Scientist: The target is an RHS Repeat family protein from Pseudomonas, with the sequence: MIQGIKRIVAIEGEPSPNCPSSNSTFTYDDQGLLTSKRDNNGNLTTYQYNARGLETSRTEAAGTPQARTITTDWHPSLFLPVQVSEPGRITRYQYDAEGRKTGETVTTR

The starting minibinder is: SRIIYISKKLFERLIKMAKKQIKELKSKAEIKALVKNFFQRYFGGSENVEAVLDNGEVYSAKKIKRFLRKLARKKLNQ

Here is the predicted structure of the unmutated complex.
Amino acid sequence: MIQGIKRIVAIEGEPSPNCPSSNSTFTYDDQGLLTSKRDNNGNLTTYQYNARGLETSRTEAAGTPQARTITTDWHPSLFLPVQVSEPGRITRYQYDAEGRKTGETVTTR
Amino acid sequence: SRIIYISKKLFERLIKMAKKQIKELKSKAEIKALVKNFFQRYFGGSENVEAVLDNGEVYSAKKIKRFLRKLARKKLNQ
Repeated sequence: MIQGIKRIVAIEGEPSPNCPSSNSTFTYDDQGLLTSKRDNNGNLTTYQYNARGLETSRTEAAGTPQARTITTDWHPSLFLPVQVSEPGRITRYQYDAEGRKTGETVTTR
Repeated sequence: SRIIYISKKLFERLIKMAKKQIKELKSKAEIKALVKNFFQRYFGGSENVEAVLDNGEVYSAKKIKRFLRKLARKKLNQ
């Protein structure tokens, strides 16, 4: 499985006043979709997609006790999210026929 | 701004996929989300980047966004 994803991009981050240099590493699948990001502090984020190439899941701090997974449900025909689910929080979006946002509701759990 | 080192081949594939998604656009309201998704999928969500290709070409995030928006508006105004 992992051998089917062989793209590695070495990324150097922008220097900051308190950290003169930083690097992030990105990996991609065969379709060119980002599958992981590791920042200069070693924090790993992983990503999953549906057949339309839209991000359905992202796991921040993957492989740690602080890992959090964010999932997204997409409008069936428009390139617009209809629901984003986070730990303890679900955000739903409404749109008119032209795709303009008409509402946003948040449910906490 | 951040510098992203990427092969020319991968960068061209990313642009090709963005063009494929642009062909499926139905509304101008989708353009903003399409551009945001490009950067989320291919650059980890960063909008302050320069892509440096292995052939020496450099593309800023602003130039990439402008290109994608222009192409999307052209598709929808045909």

Colleague: Every structure and outcome here is a prediction, with no experimental measurement behind it.

Scientist: Any binding benefit from E30D in the binder?

Colleague: None. It's a predicted liability. Aspartate keeps the negative charge at this helix 2 position on a shorter side chain. Neither design can be placed reliably on the target, so contacts can't explain the result. The starting design remains the reference.

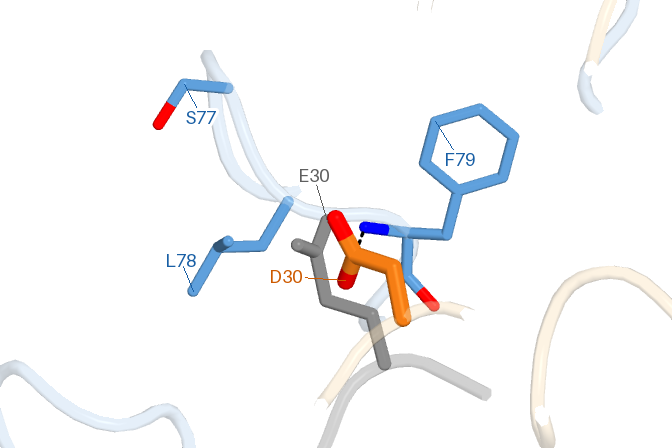
Binder substitution E30D near target S77, L78 and F79, with the old side chain gray, the new one orange and target residues blue. Throughout, dashed lines are the polar contacts of just the one model drawn; the text goes by what most predictions agree on, which may be fewer bonds.

Scientist: Should the G44K variant be considered a downgrade?

Colleague: Yes, a predicted downgrade, so G44 stays. A flexible loop glycine becomes a long, positively charged lysine, which might restrict the loop, but the binding arrangement is still too uncertain to say.

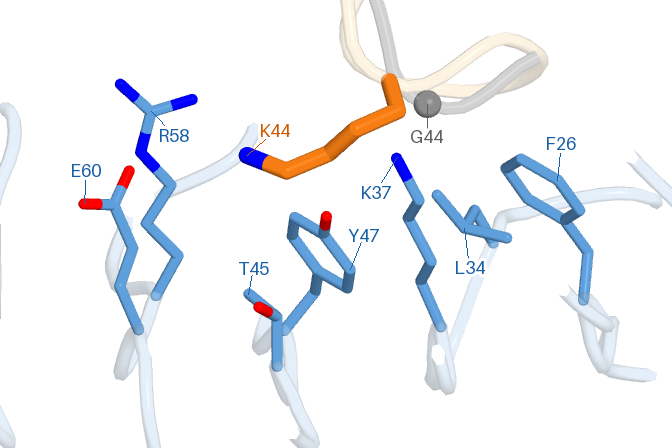
Binder substitution G44K with target residues including F26, L34, K37 and Y47.

Scientist: Does L14Q weaken or strengthen the association with the target?

Colleague: It strengthens the predicted association greatly, and this variant becomes the reference. With leucine at this helix 1 position, the binder has no dependable placement. With glutamine it has one, though Q14 only grazes target Y28 and G32. Such light contact hardly explains so large a gain; perhaps a polar amide suits the backbone around that glycine better than a hydrocarbon does.

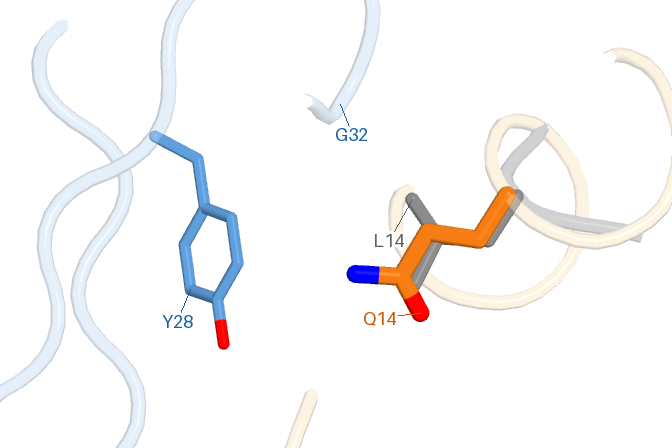
Binder substitution L14Q beside target Y28 and G32.

Scientist: Does binding gain anything from M17F?

Colleague: Yes, a predicted benefit, and it is carried forward. Methionine, also in helix 1, rests against target L33. Phenylalanine keeps that contact and reaches target Q31, R52 and G53, while binder Q14 settles against target G32. The broad ring plausibly covers these loops more fully.

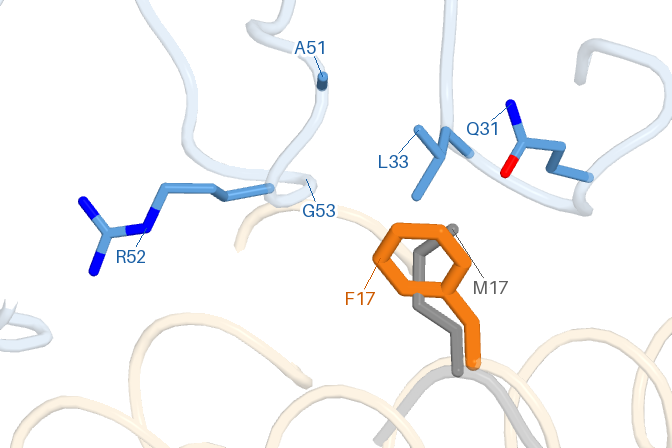
Binder substitution M17F among target Q31, L33, A51, R52 and G53.

Scientist: Is Q14F a step down from that reference?

Colleague: Yes, a step down in predicted binding, so Q14 stays. Phenylalanine lies against target Y28 as well as G32, and binder R41 gains a hydrogen bond to the backbone of target G53, but binder F17 loses target R52. Since leucine and phenylalanine both trail glutamine, I infer that polarity matters more here than added hydrophobic contact.

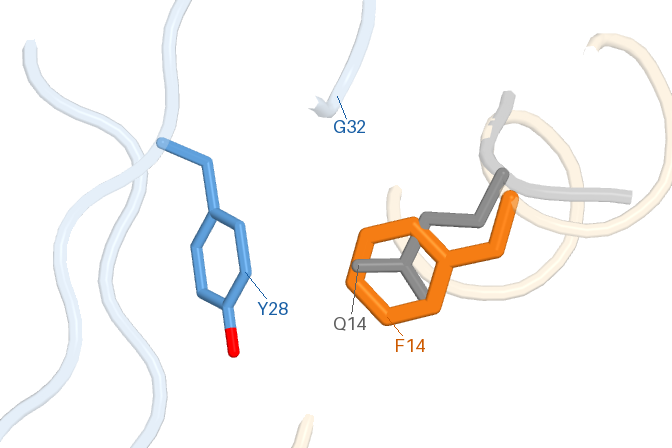
Binder substitution Q14F beside target Y28 and G32.

Scientist: Does Y42P loosen or tighten the association?

Colleague: It loosens the modelled association severely and is dropped. Tyrosine in helix 2 sits against target G32 and L33, and its backbone hydrogen-bonds to target Y28. Proline keeps the bond but loses the packing. Binder Q14 also loses target G32, and binder R41 loses target Y49. Proline constrains the backbone and lacks an amide hydrogen, so it may distort this part of the helix.

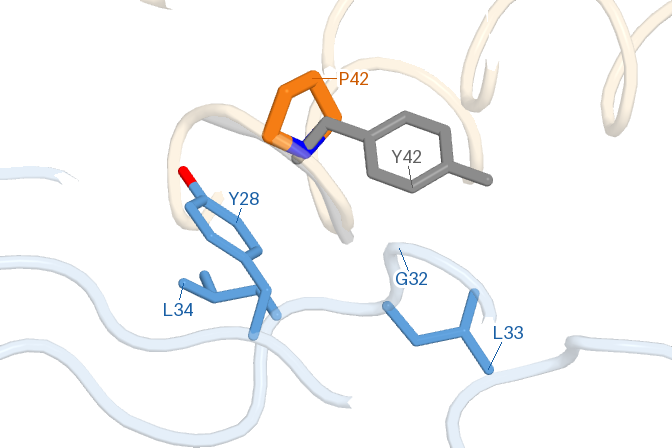
Binder substitution Y42P with target Y28, G32, L33 and L34.

Scientist: Any benefit from S1W?

Colleague: None. It's a computed liability, and S1 stays. The serine at the binder's tip just brushes target P15, whereas tryptophan finds no lasting contact. A large hydrophobic ring probably has little to offer without a surface to cover.

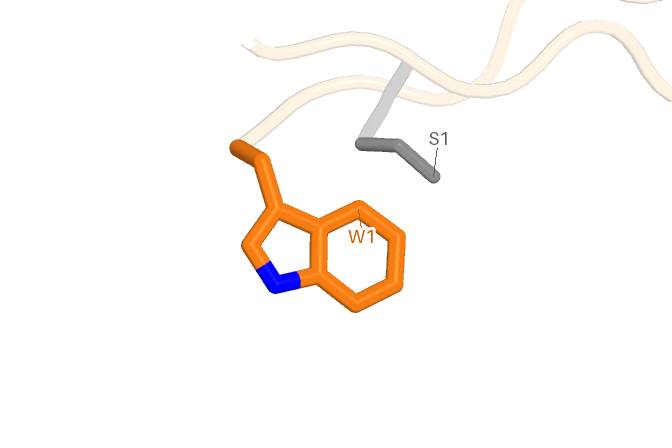
Binder substitution S1W, with no target residue close enough to be drawn.

Scientist: Would you call R41W a downgrade?

Colleague: Yes, in the predictions, so the reference holds. Arginine in helix 2 leans on target L33 and Y49 and shares a backbone-to-backbone hydrogen bond with target L34. With tryptophan the binder sits differently, and the ring meets target L54, W74 and F79 instead. It may be too bulky for the original site.

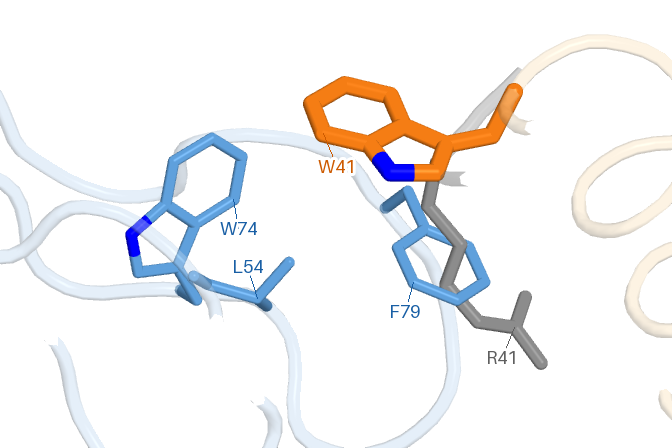
Binder substitution R41W with target L54, W74 and F79, the old binder laid onto the new pose.

Scientist: Does R41N weaken or strengthen binding?

Colleague: It strengthens predicted binding and joins the reference. Asparagine preserves the contacts with target L33, L34 and Y49 and adds a hydrogen bond to the backbone of target G53. Binder K26 also comes against target S77. The short amide seems to fit the existing site while supplying a partner for the target backbone.

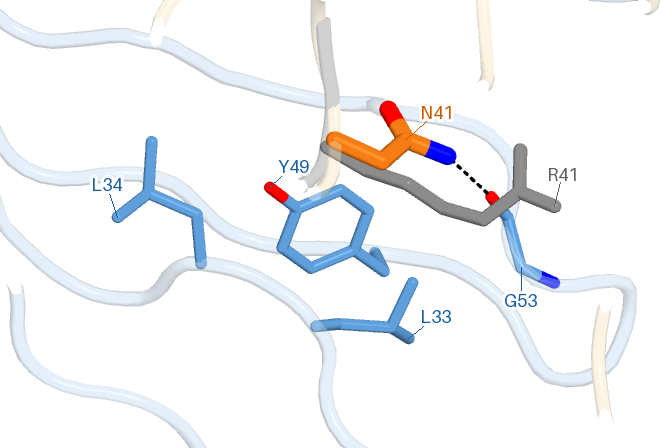
Binder substitution R41N with target L33, L34, Y49 and G53.

Scientist: Is there any advantage in I3K?

Colleague: No predicted benefit and no harm, so I3 stays. In strand 1, isoleucine makes a main-chain hydrogen bond with target G13 and contacts target P15. Lysine gives up both and only skims target I11 and E12, which suggests those original contacts are dispensable.

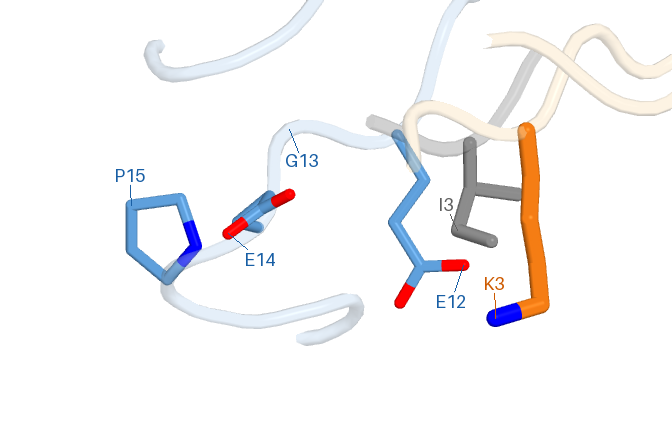
Binder substitution I3K near target E12, G13, E14 and P15.

Scientist: Should I3M count as a downgrade?

Colleague: No, it's computed as essentially a lateral move, and it isn't kept. Methionine retains the backbone bond with target G13 but loses target P15. Again, this side chain appears to matter little.

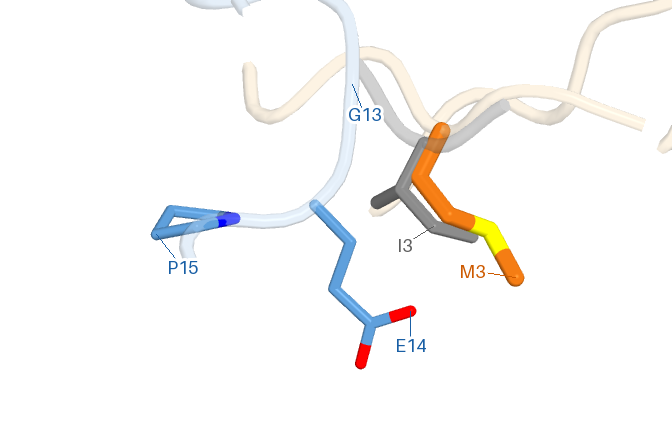
Binder substitution I3M near target G13, E14 and P15.

Scientist: Does F17I make the association weaker or stronger?

Colleague: Weaker, as modelled, so F17 stays. In this reference the ring touches target Q31, R52 and G53, while isoleucine reaches only Q31. Binder L10 gains contact with target G32, and binder R13 meets target Q31 and hydrogen-bonds to the backbone of target D30, apparently without making up the loss. A short, branched side chain probably cannot span the two loops.

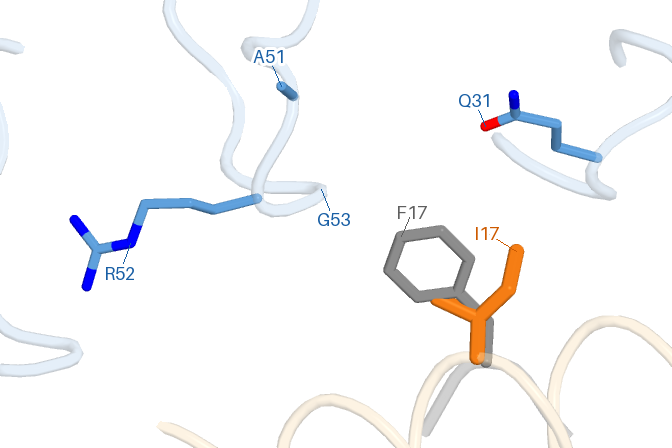
Binder substitution F17I with target Q31, A51, R52 and G53.

Scientist: Any binding benefit from Y42S?

Colleague: Yes, a predicted benefit, and this is the new reference. Serine keeps the backbone hydrogen bond to target Y28 and sheds the ring's contacts with target G32 and L33. Binder R2 also comes near target K37, another positive charge. These changes don't explain the gain. They do suggest that proline's trouble lies in its backbone geometry, since both substitutions remove the ring.

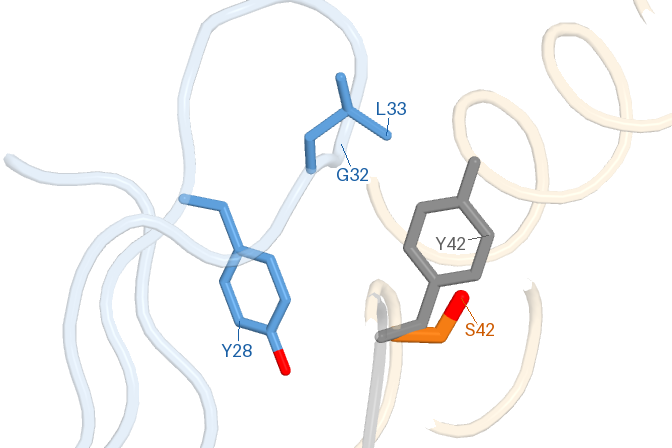
Binder substitution Y42S beside target Y28, G32 and L33.

Scientist: Is I4V a downgrade from there?

Colleague: No, predicted binding is about level, and I4 stays. Both side chains rest on target E12 and F26 from strand 1, so isoleucine's extra carbon seems unnecessary. The backbone of binder G44 gains a hydrogen bond to target K37, with no clear net effect.

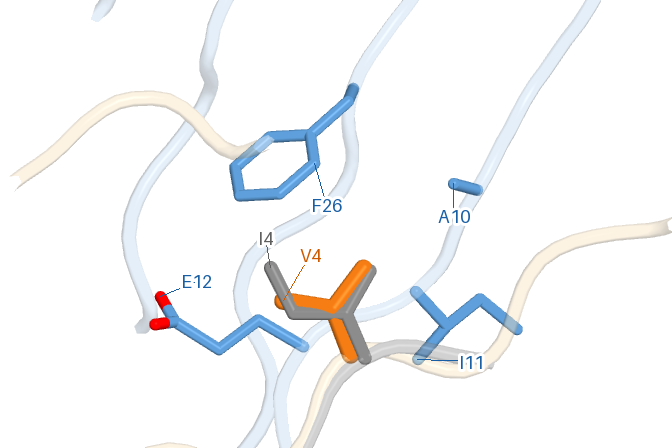
Binder substitution I4V with target A10, I11, E12 and F26.

Scientist: Does going back to methionine with F17M weaken or strengthen the association?

Colleague: Neither, by prediction, and F17 is retained. Methionine holds target Q31 and L33 but lets go of R52 and G53. Binder Q21 gains a hydrogen bond to the backbone of target G53, which may compensate. With N41 and S42 now present, phenylalanine's earlier advantage is gone, so it seems to depend on the rest of the binder.

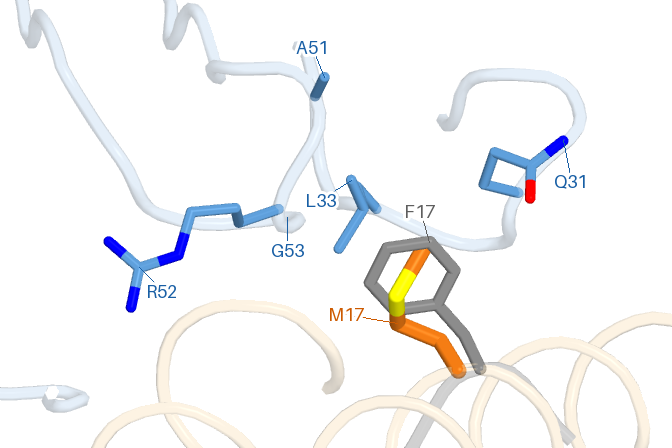
Binder substitution F17M among target Q31, L33, A51, R52 and G53.

Scientist: Does N41M bring any benefit?

Colleague: No benefit or harm is predicted, so N41 stays. Methionine keeps the packing against target L33 and Y49 and the backbone bond with target L34. It loses the hydrogen bond to target G53, but binder N37 makes one instead. Binder I3 gains target P15, binder K26 bonds to the backbone of target S77, and binder R2 moves away from target K37. Asparagine's amide thus looks replaceable when other contacts adjust.

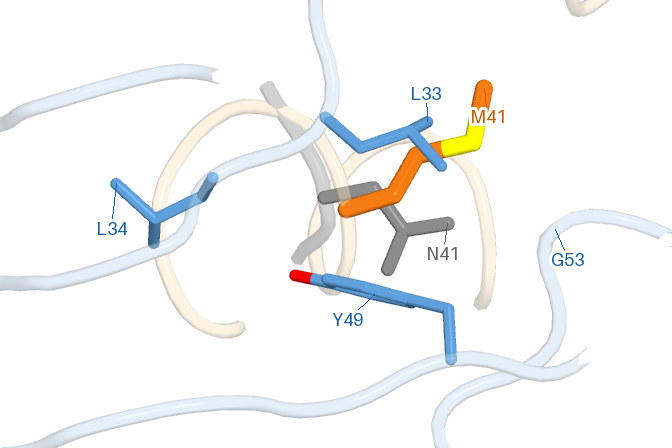
Binder substitution N41M with target L33, L34, Y49 and G53.

Scientist: Should I4H be considered a downgrade?

Colleague: No, a sideways move in the predictions, and the reference is unchanged. Histidine keeps isoleucine's contacts with target E12 and F26, adds target A10, and hydrogen-bonds to target E12 and Y28. Binder R2 leaves target K37, bonds to the backbone of target E12, touches target G13 and forms a salt bridge with target E14. Polar groups must give up water to pair, which may be why the extra bonds bring no clear gain.

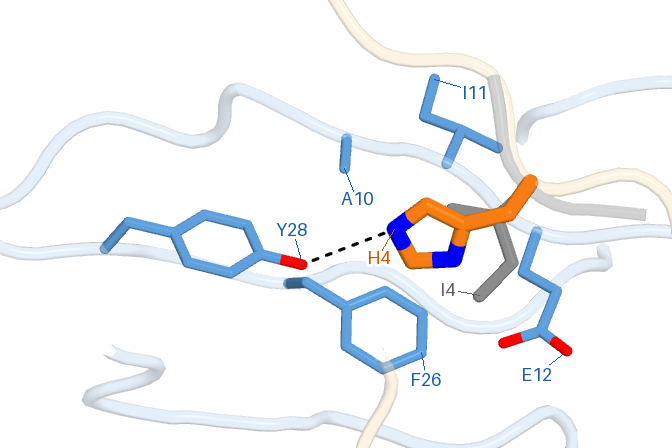
Binder substitution I4H with target A10, I11, E12, F26 and Y28.

Scientist: Which variant ranks best overall?

Colleague: L14Q+M17F+R41N+Y42S, which is predicted to bind far better than the start and has a confidently modelled interface. Its sequence is: SRIIYISKKLFERQIKFAKKQIKELKSKAEIKALVKNFFQNSFGGSENVEAVLDNGEVYSAKKIKRFLRKLARKKLNQ

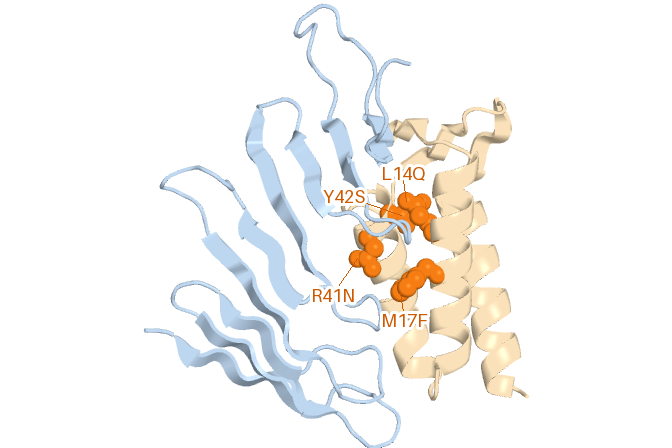
The whole final complex, with the target pale blue, the binder pale orange and the side chains that differ from the start as orange spheres.

Scientist: So what does this target want from a binder?

Colleague: The predictions favor helices that fit closely around target Y28, Q31 to L34, Y49, R52 and G53. At binder position 14 they favor glutamine over leucine or phenylalanine; in the final model it hydrogen-bonds to the backbone of target G32. At 17 they favor a hydrophobic side chain with reach: phenylalanine or, in the final background, methionine. At 41, asparagine or methionine fits against target L33 and Y49 while preserving the backbone bond to target L34. At 42, a small serine does best of those tried.

Along the binder's first strand, I3 and Y5 pair with the backbones of target G13 and I11, and positions 3 and 4 tolerate varied side chains. Binder Q21, E24, L25, K26 and E30 cover the target's hydrophobic loop from L78 to L80, though the variants say little about which side chains are best there.

The predictions disfavor proline at 42 most strongly, and also tryptophan at 41 or 1 and isoleucine at 17. Aspartate at 30 and lysine at 44 fare worse too, but that evidence comes only from the starting background, where the binder's placement is uncertain.